The binder covers a largely nonpolar surface on the PhiE125 gp8 family phage protein from Alphaproteobacteria, formed by its N-terminal stretch, neighboring helices and a loop near the C-terminus.

Target sequence: MRVIEAGEIPAGVDLADFKRSVHIAAEDLDDDGALQLALQSAEAVVATATGRPLAPRAVEFVVVRGAWRRWWFPVLPVQELLALAVDDGAGGWIDQPLDGAWVQQAHDEPQLVLGASWAGHGVPGELLRVQARVGGADNSVVNRSRQAIFLLAKEWFEAGISIEGEEAPRLSFGVRLLMKQARYQRPCEVA

Starting design, a 63-residue minibinder: QSFSEEALEYFELLFKKYEKDELKEAADDDDDEEDEEEFRKELKKRFKKDRKFIESVAKQIQQ

Backbone model:
């Protein structure tokens, strides 16, 4: 998965909420730059680890086309299918129509469906590029994701103010547990 | 694509923004070029440390 929108880094958590959670006064702006860096970095790590980004973003996937008509996204929720393209055999991409392709989101298990009427080019074994808008705060484990983000951001900020150690700090058990509980289990692993 | 590559890609974007904002703030102070150069060294040290932390997190999650 790769983020394809330039410019803005999506943020699904609020710095003011984070400052309250670590007992820093709203008027105390001294560390806001470092706090924001820790917070958004923690959000990015948790989004990747769980497959449940809180802030919507445009992303791309490159998959082997094969014979399948259904492909489970590795992340949820999927808000919108943006584009499909096939490789041209020369390092380029050929845009494909979206008519007859859709996202089916039953039971928080989003699938790309290539319907029988989909007129796209595809030879089994070639690459398909899927671009979609993914993420959002309305998922079944949003509170655990937020708790994991805040706890990781706190640990990250505190480690960043310690200059003497060059070794990476270890994740706390609490952060590991929260992320494990929030992790999306992709259905195609069961097939 | 590994977990660490995706997380590092996001972190590098975030750090570039943080670095740009911090250097702009430092440049708006007095004409203290030695302090600005020392601050740039500190930012590079923070980048390396934070990058190592993300790599460590990726390893710990996969266990």
């Amino acid at each position: 998965m790769r983020v394809i929108e330039a410019g803005e880094i999506p943020a699904g958590v609020d710095l003011a909420d984070f400052k309250r959670s670590v007992h820093i006064a709203a008027e105390d702006l001294d560390d806001d730059g470092a706090l924001q860096l820790a917070l958004q970095s923690a959000e990015a790590v948790v989004a990747t680890a769980t497959g449940r980004p809180l802030a919507p973003r445009a992303v791309e996937f490159v998959v082997v086309r094969g014979a399948w008509r259904r492909w489970w996204f590795p992340v949820l929720p999927v808000q919108e299918l943006l584009a499909l393209a096939v490789d041209d055999g020369a390092g380029g991409w050929i845009d494909q129509p979206l008519d007859g392709a859709w996202v089916q989101q039953a039971h928080d298990e989003p699938q790309l469906v290539l319907g029988a009427s989909w007129a796209g080019h595809g030879v089994p074994g070639e690459l398909l590029r899927v671009q979609a808008r993914v993420g959002g705060a309305d998922n079944s484990v949003v509170n655990r994701s937020r708790q994991a983000i805040f706890l990781l951001a706190k640990e990250w900020f505190e480690a960043g103010i310690s200059i003497e150690g060059e070794e990476a700090p270890r994740l706390s058990f609490g952060v590991r547990l929260l992320m494990k509980q929030a992790r999306y289990q992709r259905p195609c692993e069961v097939a | 694509q590994s977990f660490s590559e995706e997380a590092l890609e996001y972190f590098e974007l975030l750090f570039k923004k943080y670095e740009k904002d911090e250097l702009k703030e430092a440049a708006d102070d007095d004409d203290d070029e030695e302090d600005e150069e020392e601050f740039r060294k500190e930012l590079k040290k923070r980048f390396k440390k934070d990058r190592k932390f993300i790599e460590s997190v990726a390893k710990q999650i996969q266990q």

All structures and outcomes here are computed, and none has been tested experimentally. Each trial makes swaps in the parent, the best binder so far, and is compared with it.

## Trial 1: E6N, Y10W and L14F

In the binder's first helix, E6 rests on target M1 and T48, and L14 on target I9, Q40 and S41. Binder Y10 lies against target V3, I9, P10 and A44 and hydrogen-bonds to R57.

Together, the swaps are predicted to be very unfavorable for binding. No reliable pose emerges. Larger rings may crowd the surface, and tryptophan lacks tyrosine's hydroxyl, but no swap can be singled out.

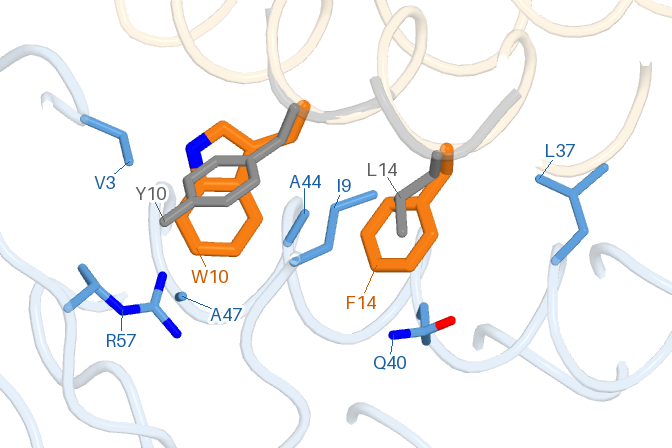
Y10W and L14F overlaid on the parent's pose near target V3, Q40 and R57, with old side chains gray, new ones orange and target residues blue. Dashes in these pictures mark polar contacts in a single prediction; the text goes by what most predictions agree on, which may be fewer bonds.

## Trial 2: F53Y

F53, in the binder's second helix, nestles against target L152, W156 and P169.

Scoring F53Y suggests much poorer binding, and the variant has no dependable placement. The only addition is a hydroxyl, which may be costly to bury among these nonpolar neighbors.

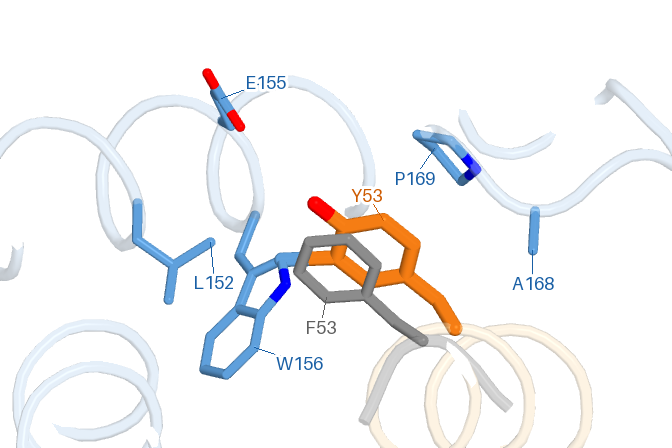
F53Y beside target L152, W156 and P169.

## Trial 3: E9K, L13A and K49D

Binder E9 grazes target R2, binder L13 leans on target I9, and binder K49 hydrogen-bonds to the target backbone at A159 and G165.

With these swaps, predicted affinity drops sharply, and the pose is uncertain. Aspartate cannot donate lysine's hydrogen bonds, alanine offers less surface, and the new lysine could repel R2. Any of these might contribute.

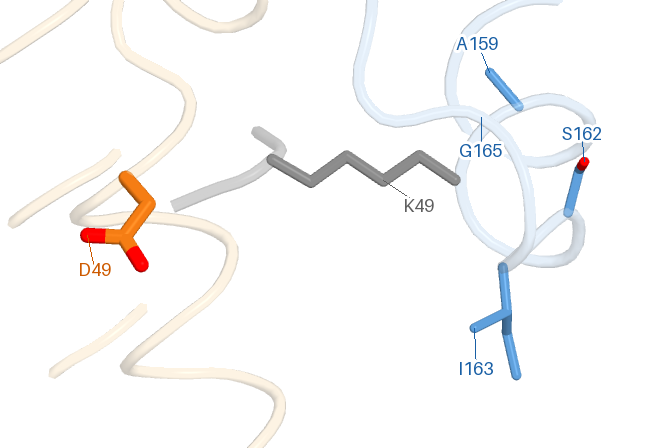
K49D overlaid on the parent's pose near target A159, S162 and G165.

## Trial 4: F3S

Near the start of the first helix, binder F3 covers target V45, T48 and A49.

The modelled affinity conferred by F3S trails the parent's by far. No convincing complex forms, probably because small, polar serine leaves this hydrophobic patch uncovered.

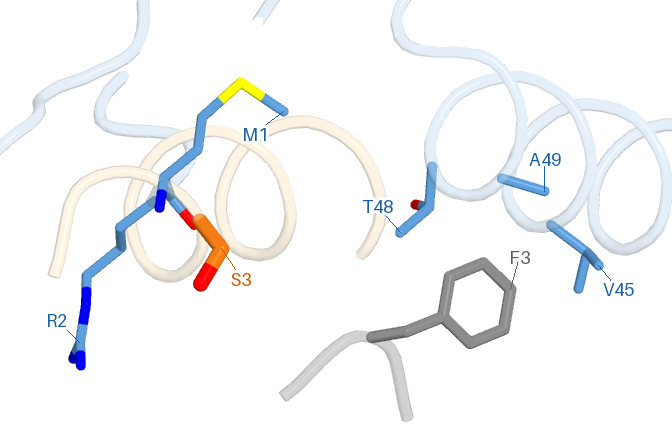
F3S overlaid on the parent's pose near target V45, T48 and A49.

## Trial 5: L14I

Binder L14 sits against target I9, Q40 and S41.

L14I is predicted to be favorable for binding, and the variant becomes the parent. Isoleucine keeps target I9 and Q40 while exchanging S41 for L37. Elsewhere, binder A7 reaches target T48, and binder K49 loses its bond to target G165. Branching closer to the backbone may fit better here, trading a polar neighbor for a nonpolar one.

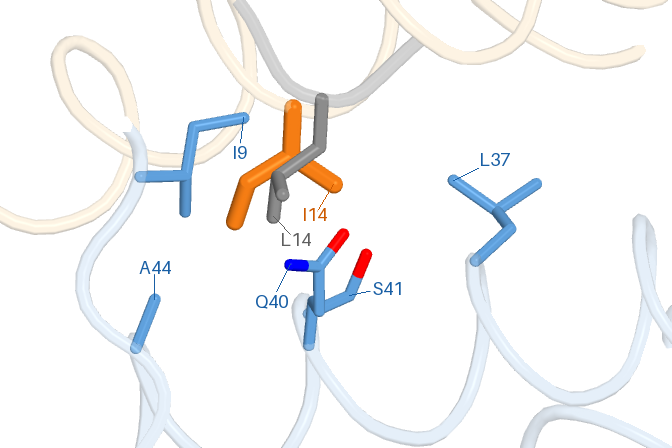
L14I among target I9, L37, Q40 and S41.

## Trial 6: F53Y, I54A and I61L

Along the binder's second helix, F53 touches target L152, W156, P169 and R170. Binder I54 also meets W156, and binder I61 meets target A49 and M179.

Scoring this combination suggests far weaker binding, without a trustworthy pose. F53Y was damaging alone in the earlier parent and could suffice to explain this, leaving the other swaps' effects unknown.

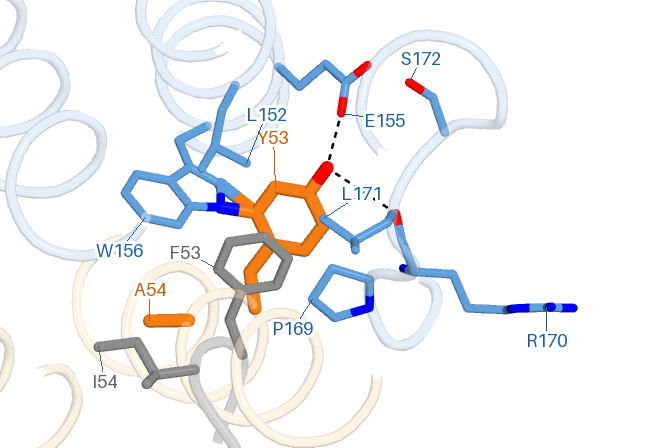
F53Y and I54A near target L152, W156 and P169.

## Trial 7: F53Y

F53Y now comes alone in the parent carrying I14, where binder F53 contacts target L152, W156, P169 and R170.

Affinity is expected to fall steeply, and the binder's position is unresolved. The same result in both parents supports the idea that this site tolerates a hydroxyl poorly.

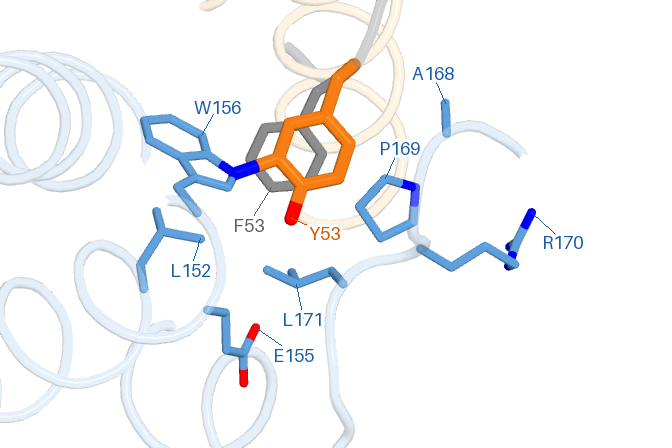
F53Y beside target L152, W156, P169 and R170.

## Trial 8: D35E, F53Y and I54A

Binder D35 has no lasting contact with the target, while binder F53 and I54 both press on target W156.

The computed affinity of this variant lies far below the parent's, with no credible pose. F53Y is again a likely cause, so little can be learned about D35E or I54A.

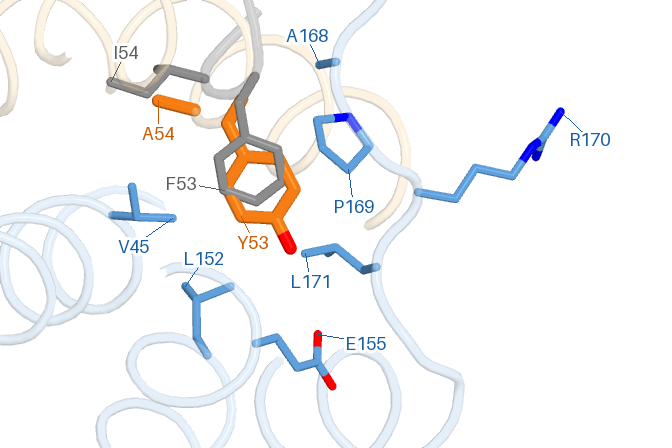
F53Y and I54A near target L152, P169 and L171.

## Trial 9: I54R

Binder I54 lies against the indole ring of target W156.

I54R is predicted to be strongly unfavorable for binding, and no settled pose results. Arginine can stack on tryptophan, but here its length and charge probably make it a poor substitute for a compact hydrophobic group.

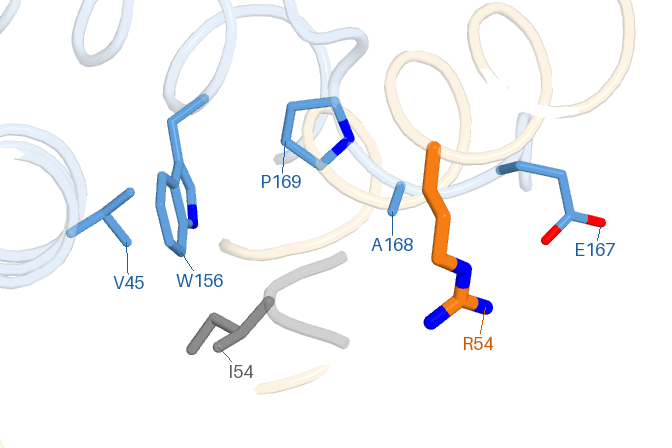
I54R overlaid on the parent's pose near target V45 and W156.

## Trial 10: A7V, L13I and I61L

Binder A7 touches target T48, and binder L13 only brushes target I9. At the end of the second helix, binder I61 contacts target A49 and M179.

Scoring these swaps suggests much better binding, and all three pass into the new parent. Binder V7 spans target A44, V45 and T48, binder I13 meets target V3, and binder L61 turns to target L171.

Other contacts shift too. Binder F11 moves from target W156 to L37, and binder F53 gains target A159 and G160. Binder I14 leaves target I9, and binder D50 stops packing against target W156. Valine may fill space that alanine left open, but the gain belongs to the set as a whole.

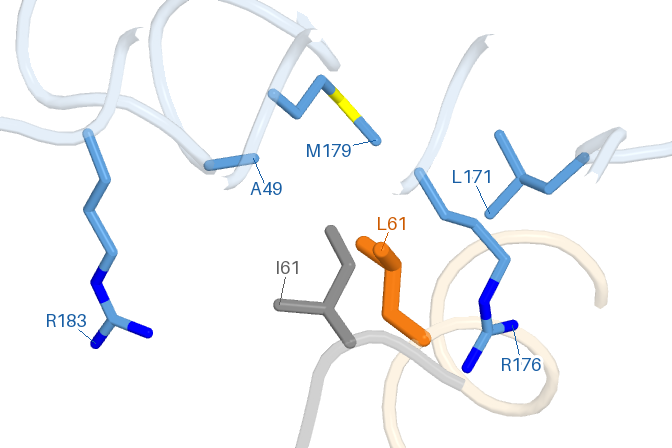
I61L near target A49, L171 and M179.

## Trial 11: F3V, V7H and K49V

Binder F3 and V7 share target V45 and T48. Binder K49 rests on target G160 and hydrogen-bonds to the backbone of A159 and S162.

Given these swaps, affinity will probably decrease greatly, and no pose is well supported. Valine offers neither phenylalanine's breadth nor lysine's hydrogen bonds, and histidine may be too bulky or polar at position 7. Their effects cannot be separated.

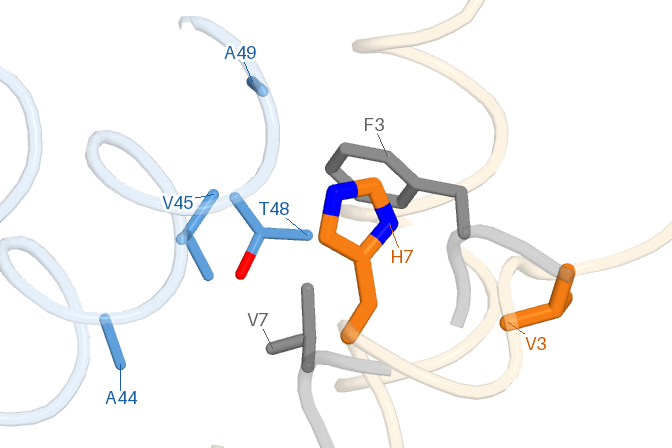
V7H and F3V beside target A44, V45, T48 and A49.

## Trial 12: F3D, I54A and Q62I

Binder F3 covers target V45, T48 and A49, binder I54 touches target W156, and binder Q62 makes no consistent contact.

The predicted affinity falls far short of the parent's, and the complex is poorly defined. A charge on the nonpolar patch is a plausible cause, in line with F3S, though shortening I54 may also matter.

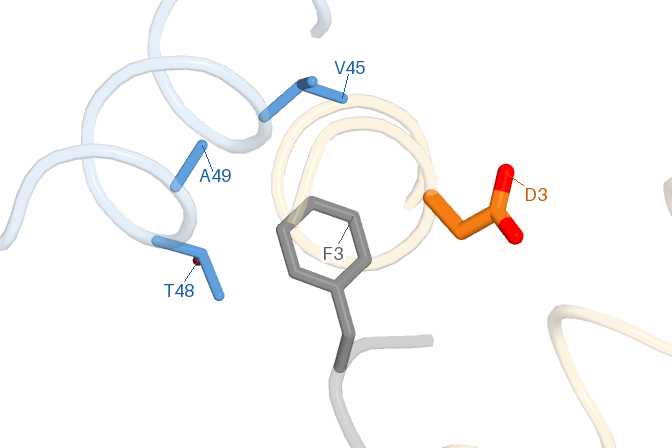
F3D overlaid on the parent's pose near target V45, T48 and A49.

## Trial 13: F15L, R46F and F53R

Binder F15 and R46 both contact target L37. Binder F53 is surrounded by target W156, A159, G160, A168 and P169.

This set is computed to be highly unfavorable for binding and yields no reliable pose. A site that seems to reject a hydroxyl may also reject arginine's charge, although the swaps around L37 could contribute.

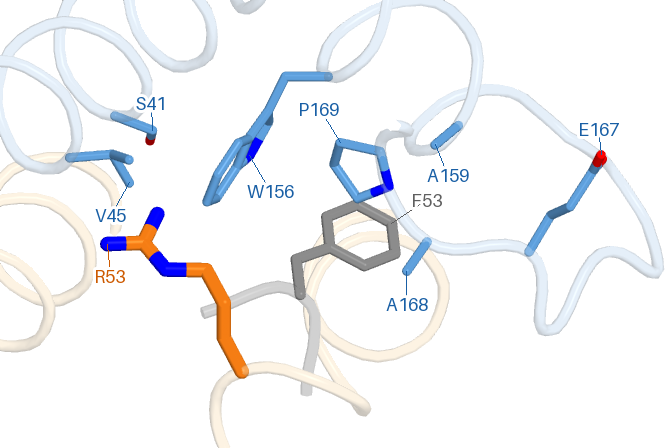
F53R overlaid on the parent's pose near target W156, A159 and P169.

## Trial 14: Q60K

Binder Q60 lies on target L171 and hydrogen-bonds to the backbone of P169 and L171. Its own backbone bonds to target R176.

Scoring Q60K suggests much weaker binding, with the pose left in doubt. Glutamine's amide both donates and accepts hydrogen bonds, whereas lysine's amino group only donates and may be repelled by R176.

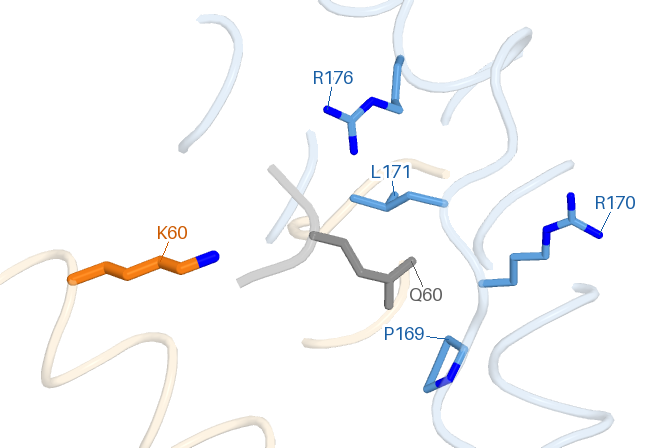
Q60K overlaid on the parent's pose near target P169, L171 and R176.

## Trial 15: Q60A

This swap shortens binder Q60, whose side chain bonds to the target backbone at P169 and L171.

With Q60A, expected affinity drops sharply, and no dependable pose appears. Alanine adds neither charge nor bulk, so loss of the amide is the simplest explanation for both results at this position.

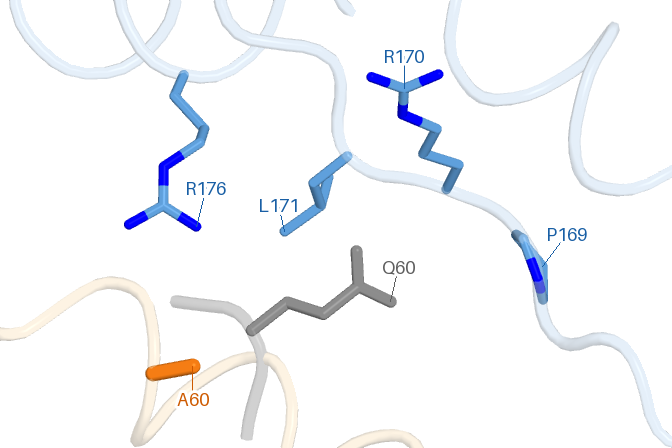
Q60A overlaid on the parent's pose near target P169, L171 and R176.

## What the target wants

The best design comes from trial 10 and carries A7V, L13I, L14I and I61L. It is predicted to bind far better than the start, with a confidently modelled interface.

Final sequence: QSFSEEVLEYFEIIFKKYEKDELKEAADDDDDEEDEEEFRKELKKRFKKDRKFIESVAKQLQQ

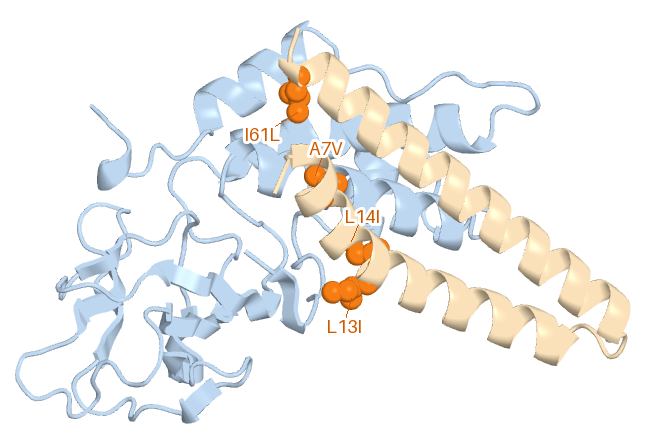
The final complex, with the target pale blue, the binder pale orange and side chains that differ from the start as orange spheres.

On the binder's first helix, the predictions favor phenylalanine at position 3 over target V45, T48 and A49, and isoleucine at 14 beside target Q40. Binder V7, I13 and L61 are favored as a group. Binder Y10 and K49 also sit in the interface, but were never changed alone.

On the second helix, the predictions favor phenylalanine at 53 and a compact hydrophobic residue such as isoleucine at 54, both against target W156. Glutamine at 60 supplies an amide for the backbone of the target's loop. They argue against small polar residues at 3, a hydroxyl at 53, arginine at 54 and loss of the amide at 60.